Tuning a nanobody against a dynein light chain

The surface this nanobody covered on the dynein light chain of Eutreptiella gymnastica had three parts: a proline-containing loop, a strand with hydrophobic residues between two lysines, and a helix rich in glutamate. Every structure and outcome here came from computer prediction, and none from an experiment.

Target sequence: MADEEELTEEQIARNKKKLLRPDRKIVVKICDMDEETKENAIEYAQQGLDDHKLYKDVAAHIKRCCDEKYGGTWHCIVGQHFGSNVTHDAYTMINFYLDKLAFLIFKSGPPEKEKEESS

Starting nanobody: QVQLVESGGGVVQPGRSLRLSCAASGSITRRFMSGWYRQAPGKQRELVASIRSSGRSINYADSVKGRFTISRDNSKNTMYLQMNSLKPEDTAVYYCYALGWPSRSGGEWEAKPYWGQGTQVTVSS

Backbone model:
């Protein structure tokens, strides 16, 4: 229940949240997003790292935020080492690092039904 | 040519309030992390408060929580630190900080830190 391992993980998460790291190194490798979308994508990744320990949960957070904000079908890959080659919608892709952790975020999929009944 | 300029520091009695301002000139983007650090004599620089560009992630040092409030006005490209119930322990040089992008598209680049020159806050009777 409240053993030392569970408390340690909660303390680690709280410390990361408390420090909200202006000192995480941010390096963009490639990006075709506009500036606002780029900044939001990186912020979602920062939030994911602040709140989650598992890479899959970080990726899920980022994908959900993108889907909610921009609609459509977004994808996110998080890891220390991976190669990638993806086809994506124009102006929806970013590949960047926070410290040594790599992120690939992009949109690819059918358009959402946000227009009038014209489909 | 981004420049951060702090203002609002001064000498006040314990229990009083001060509001620090940090104005950014040039092309620093309000879409990044911003914050306040302080350094008291003989101590290391410490984080006081930070806010990310979305306004959704705000953090305070335990020693100021409940007394200080960080905020931003993106239309004026200005960040504020409202300091209430000031104590002698709050005496320090306060620095504003921002993490921003160079204005570039494509290729590899790294976010760049910017620091103000600091403003002195002294709390004494």
């Amino acid at each position: 229940m409240a053993d030392e391992e569970e408390l340690t993980e909660e303390q680690i998460a709280r410390n990361k949240k408390k420090l909200l790291r202006p000192d995480r190194k941010i390096v963009v490798k490639i990006c075709d997003m506009d500036e606002e979308t780029k900044e939001n994508a990186i912020e979602y990744a920062q939030q994911g790292l602040d709140d989650h320990k598992l890479y899959k949960d970080v990726a899920a957070h980022i994908k959900r935020c993108c889907d909610e904000k921009y609609g459509g079908t977004w994808h996110c890959i998080v890891g220390q080492h991976f190669g990638s080659n993806v086809t994506h919608d124009a102006y929806t892709m970013i590949n960047f690092y926070l410290d040594k952790l790599a992120f690939l975020i992009f949109k690819s999929g059918p358009p959402e039904k946000e227009k009038e009944e014209s489909s | 040519q981004v420049q951060l300029v702090e203002s609002g520091g001064g000498v006040v009695q314990p229990g009083r309030s001060l509001r620090l301002s940090c104005a950014a000139s040039g092309s620093i983007t309000r879409r990044f992390m911003s914050g306040w650090y302080r350094q008291a004599p003989g101590k290391q620089r410490e984080l006081v408060a930070s806010i990310r560009s979305s306004g959704r992630s705000i953090n305070y040092a335990d020693s100021v929580k409940g007394r200080f409030t960080i905020s931003r006005d993106n239309s004026k490209n200005t960040m504020y630190l409202q300091m209430n119930s000031l104590k002698p322990e709050d005496t320090a040089v306060y620095y504003c900080y921002a993490l921003g992008w160079p204005s570039r598209s494509g290729g590899e680049w790294e976010a760049k830190p910017y620091w103000g020159q600091g403003t002195q806050v002294t709390v004494s009777s």

Numbering is sequential along each chain, with no antibody scheme applied. Swaps always refer to the nanobody, and each candidate was built on the best design so far.

The first candidate combined S54D in CDR2 with G107D in CDR3. S54 had grazed target E43, and G107 had grazed target V28 and K29. In this variant, the predicted bond with the target was weaker than in the starting design. No reliable pose emerged, though repulsion between D54 and the acidic helix was a plausible cause. Both swaps were dropped.

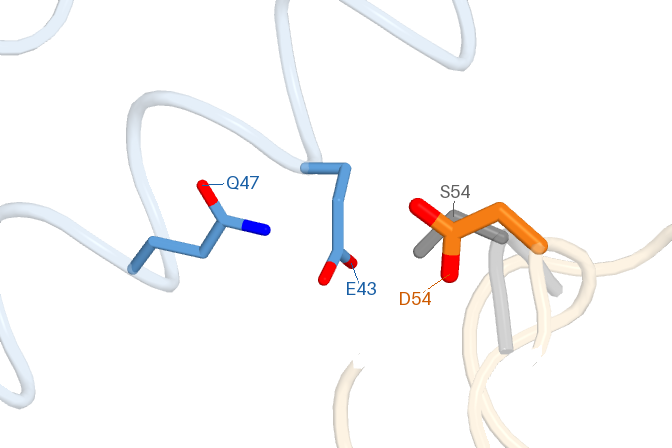
S54D laid onto the earlier pose near target E43 and Q47, with the old side chain gray, the new one orange and target residues blue. These views use one predicted model apiece and draw its polar contacts as dashes; the text follows the consensus of the predictions, so the two can differ.

Next came M33Q in CDR1, G55T in CDR2 and W109E in CDR3. M33 had rested on target P22, G55 had no steady contact, and W109 had formed a backbone hydrogen bond with target V28. The model suggested that this variant should bind more tightly than the starting design. Q33 kept P22 and added hydrogen bonds to target D23, while T55 hydrogen-bonded to target E43. E109 retained the backbone bond and gained a salt bridge to target K38, despite sitting near target E35. Any of these polar additions could have helped, and all three swaps were kept.

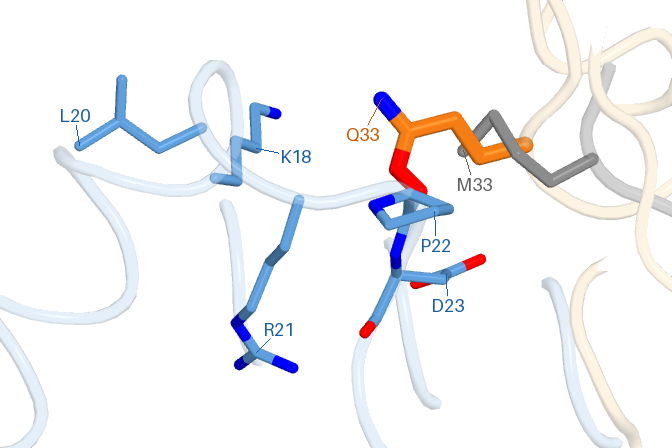
M33Q beside target L20, R21, P22 and D23.

Another candidate carried T29S and F32Y in CDR1 with L99A in CDR3. T29 had packed against target E39, F32 against target I26, E39 and I42, and L99 against target D23. With these swaps, the target was predicted to be held far more weakly than by the best design so far. The model could not place the binder confidently. Shortening two contacting side chains may have cost packing, but no single swap could be blamed, and the set was discarded.

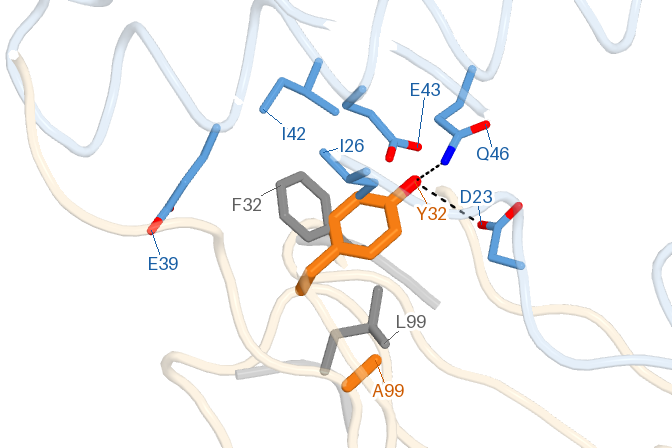
F32Y and L99A with target D23, I26, E39, I42, E43 and Q46.

F32Y was then paired with S54A. F32 had lain on target I26, E39 and I42, while S54 had only brushed target N40. In simulations of the complex, this variant was predicted to bind more favorably than the best design so far. Y32 kept the same partners. A54 settled against target E35, E36 and E39, and the backbone at binder positions 53 to 55 now hydrogen-bonded to E39, as did the T55 side chain. That closer fit of CDR2 probably outweighed the loss of a hydrogen bond from binder W101 to E39. Both swaps stayed, so tyrosine at 32 was evidently tolerated.

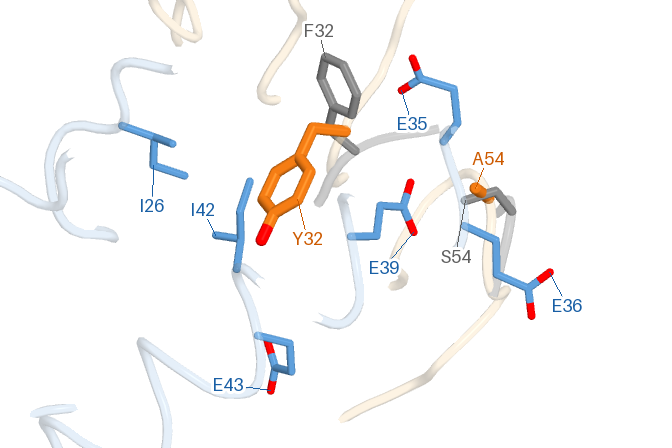
F32Y and S54A, with the old binder laid onto the new pose, near target I26, E35, E36, E39, I42 and E43.

The following candidate took S53P in CDR2 with E109N and E110D in CDR3. The S53 backbone had bonded to target E39, E109 had held target V28 and K38, and E110 had lain on target K25 and V27, with a salt bridge to K25. What these swaps produced was much weaker predicted binding, with no dependable pose. Proline has no backbone NH to donate, asparagine cannot form a salt bridge, and aspartate has less reach than glutamate, so each could have contributed. None was retained.

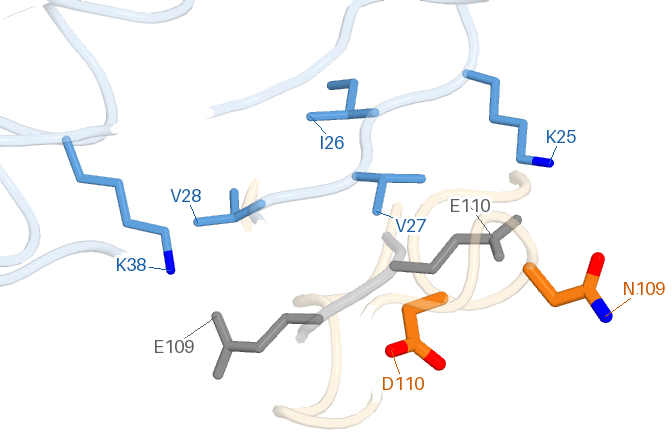
E109N and E110D laid onto the earlier pose beside target K25, I26, V27, V28 and K38.

R52V and A54S were tried together in CDR2. R52 had formed a salt bridge with target E43, and A54 had sat against target E35, E36 and E39. Here the computed bond with the target was weaker than in the best design so far. V52 merely packed on E43, and S54 touched E39 and hydrogen-bonded to target N40. Binder S53 and T55 lost their bonds to E39. A few contacts returned elsewhere, apparently too little to make up for the loosened CDR2, and the pair was set aside.

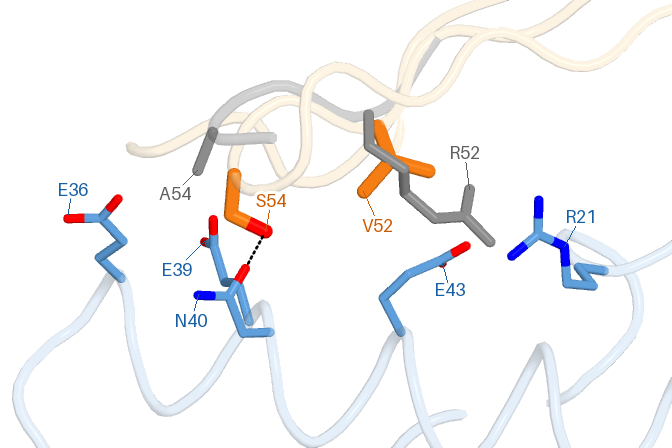
A54S and R52V, with the old binder laid onto the new pose, near target E36, E39, N40 and E43.

In CDR3, W101Y was combined with E109M. W101 had spanned strand and helix, touching target I26, V28, K38 and I42, while E109 had bonded to V28 and paired with K38. By prediction, this variant should bind far less tightly than the best design so far. It had no trustworthy pose. A smaller ring may have filled that hydrophobic patch poorly, and methionine offered K38 no charge. Neither swap went forward.

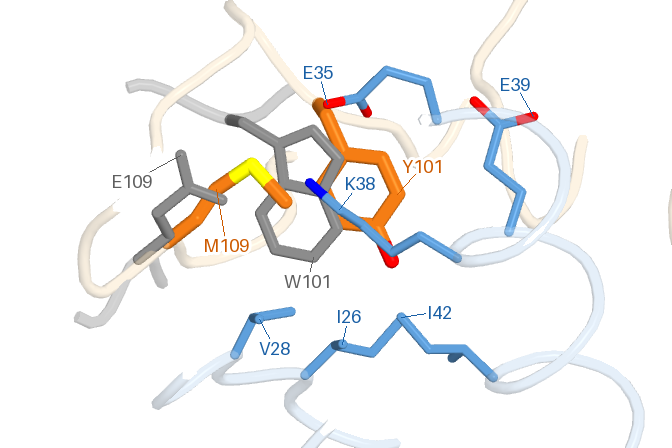
W101Y and E109M among target I26, V28, E35, K38, E39 and I42.

The next pair was R56G in CDR2 and G100L in CDR3, neither at a position in steady contact with the target. With these adopted, the target was expected to be held more tightly. The new residues made no steady contact either, so contacts did not explain the gain, though an effect on loop shape was possible. Both were carried forward.

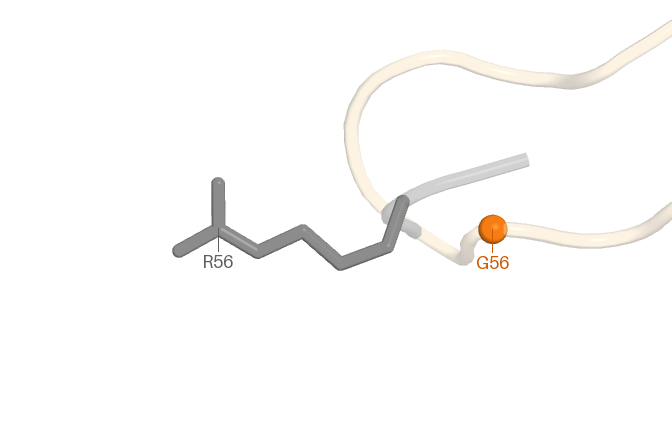
R56G, with no target residue close enough to be drawn.

Y32I, E109I and E110L made up another candidate. Y32 had covered target I26, E39 and I42, E109 had engaged target V28 and K38, and E110 had lain along target K25 and V27. In the modelled complex, this variant was computed to bind far less favorably than the best design so far. The binder shifted: I32 moved to target E43, the backbone bond at 109 slid from V28 to I26, and L110 lost steady contact. Removing the ring and both charges seemed to upset the alignment on the strand, and the swaps were rejected.

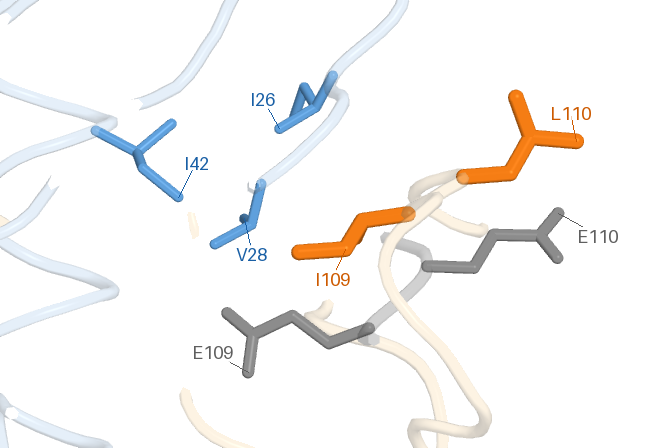
E109I and E110L, with the old binder laid onto the new pose, near target I26, V28 and I42.

Then came Y32P with R52E. Y32 had packed on target I26, E39 and I42, and R52 had touched E39 and salt-bridged to target E43. The predicted result was much weaker binding, and the model found no convincing pose. Proline probably could not cover the ring's patch, while E52 would have brought negative charge to two target glutamates. The best design so far was unchanged.

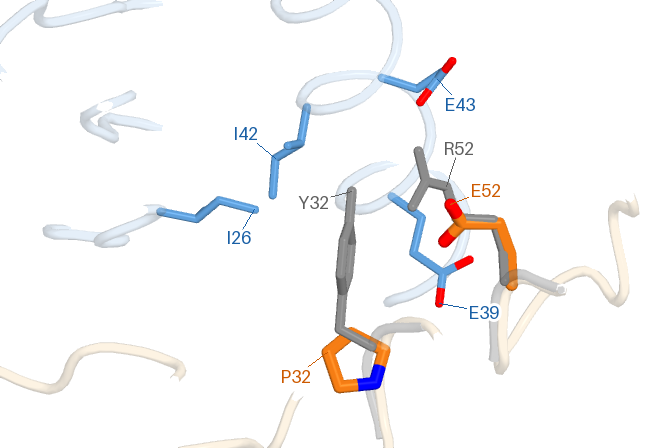
R52E and Y32P laid onto the earlier pose near target I26, E39, I42 and E43.

S53G and A54V followed in CDR2. Both old residues had bonded to target E39 through their backbones, and A54 had also packed on target E35, E36 and E39. In this variant, the modelled bond with the target was stronger than in the best design so far. The contacts stayed the same and so gave no clear explanation. Valine may have filled the space more snugly, or glycine may have eased the turn. Both swaps were kept.

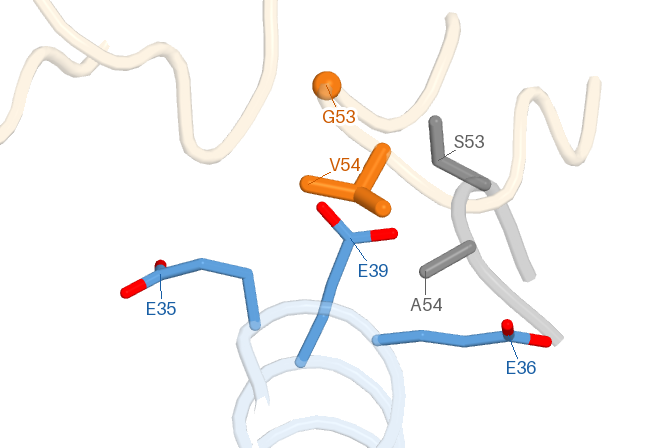
A54V and S53G against target E35, E36 and E39.

A further candidate joined Y32F, R52V and A111M, the last in CDR3. Y32 had touched target I26, E39 and I42, R52 had engaged target E39 and E43, and A111 had a backbone bond with I26. The calculation indicated that it should bind much less tightly than the best design so far. M111 kept its bond and added packing on I26, but F32 touched only E39 and V52 hardly reached E43. Binder G53 and V54 also lost helix contacts. As with the earlier R52V candidate, a missing salt bridge accompanied a looser CDR2, suggesting that the arginine helped seat it. The set was dropped.

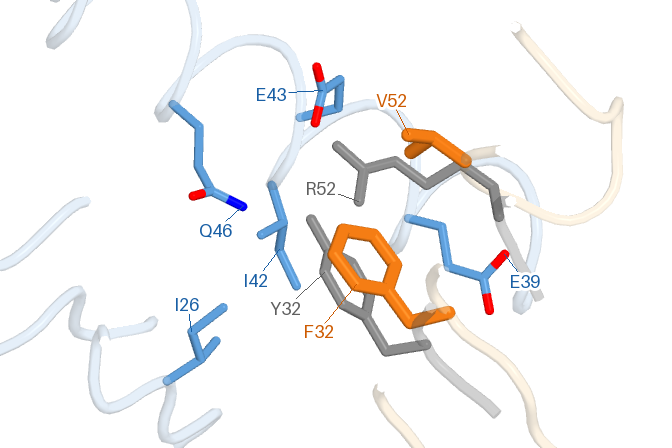
Y32F and R52V near target I26, E39, I42, E43 and Q46.

R30H in CDR1 was tried with G53M. R30 had salt-bridged to target E35 while lying near target K38, and the G53 backbone had bonded to target E39. Were these adopted, the model predicted, the target would be held far more weakly. H30 made no steady contact, and M53 only skimmed E39. Histidine, shorter and mostly neutral, was likely a poor partner for E35, and methionine may have crowded the turn. Neither was kept.

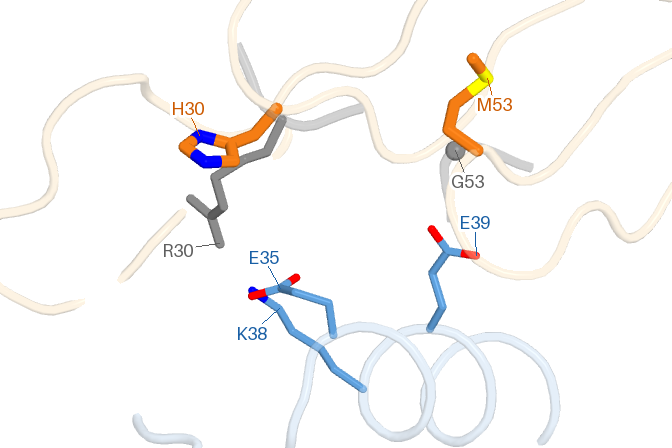
R30H and G53M near target E35, K38 and E39.

V54A and E109W brought back two earlier residues. V54 had lain on target E35, E36 and E39, and E109 had held target V28 and K38. In simulation, this variant was predicted to bind much less favorably than the best design so far. The pose shifted, with A54 moving to target E43, W109 bonding to the backbone of target I26, and binder W101 losing I26. Since alanine at 54 had served well before, losing the K38 salt bridge was the likelier cause, though it was not isolated. Both swaps were discarded.

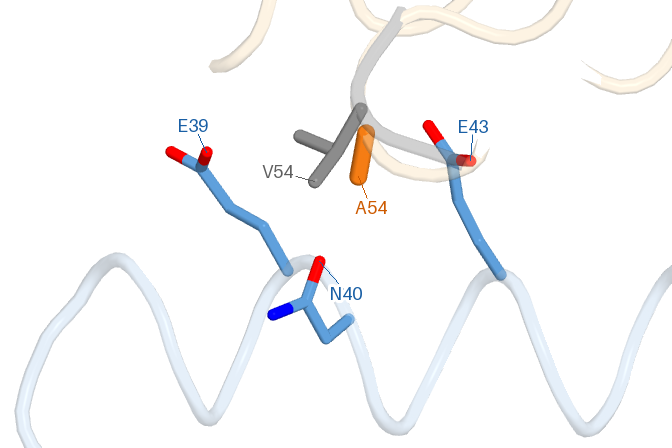
V54A, with the old binder laid onto the new pose, near target E39, N40 and E43.

Y32N was combined with G56D. Y32 had rested on target I26, E39 and I42, and G56 had by then come to graze E39. These swaps gave far weaker computed binding. N32 scarcely reached the ring's former partners, D56 had no steady contact, and binder R52, G53 and V54 each lost a helix contact. Lost aromatic packing and extra negative charge near the helix were both plausible causes, and the pair was not adopted.

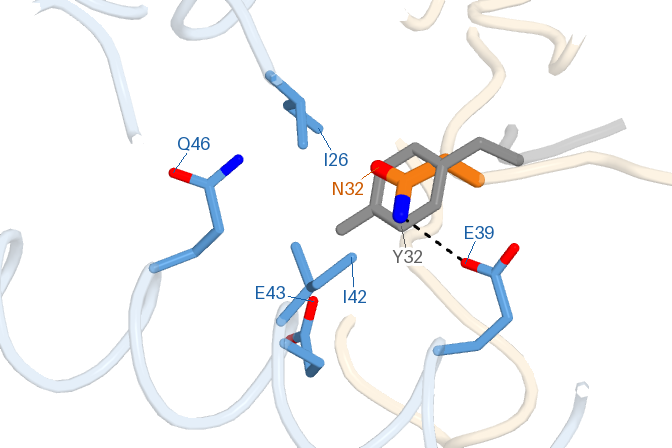
Y32N near target I26, E39, I42, E43 and Q46.

The best design overall was the one reached with S53G and A54V. Relative to the start, it carried F32Y, M33Q, S53G, S54V, G55T, R56G, G100L and W109E. It had a confidently modelled interface and was predicted to bind far better than the starting nanobody.

Its sequence: QVQLVESGGGVVQPGRSLRLSCAASGSITRRYQSGWYRQAPGKQRELVASIRGVTGSINYADSVKGRFTISRDNSKNTMYLQMNSLKPEDTAVYYCYALLWPSRSGGEEEAKPYWGQGTQVTVSS

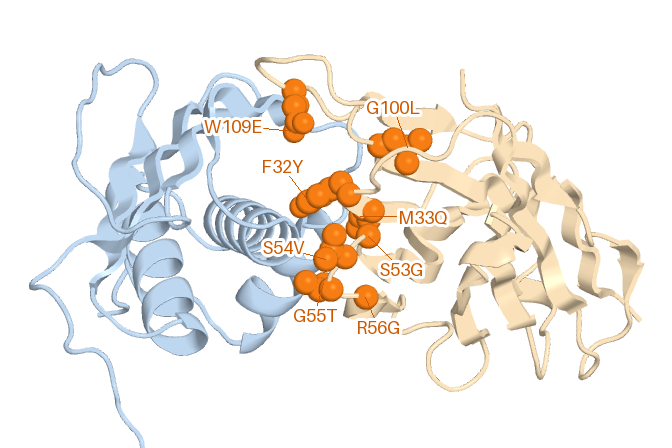
The whole final complex, with the target pale blue, the binder pale orange and side chains that differ from the start as orange spheres.

Taken together, and allowing that swaps always came in groups, the predictions favored aromatic rings at binder 32 and 101, tyrosine and tryptophan in the best design, over target I26 and I42. They favored arginines at binder 30 and 52 facing target E35 and E43, and a compact G53, V54, T55 turn hydrogen-bonding to target E39. Along the strand, they favored backbone bonds from binder 109 and 111 to target V28 and I26, with binder glutamates at 108, 109 and 110 near target K29, K38 and K25. Framework Y37, L47, Y97 and W115 covered the target loop at L20 and P22, but were never varied. The things the predictions argued against were acidic side chains in CDR2, proline or bulk at binder 53, non-aromatic residues at 32, and giving up the charges at 30, 52 or 109.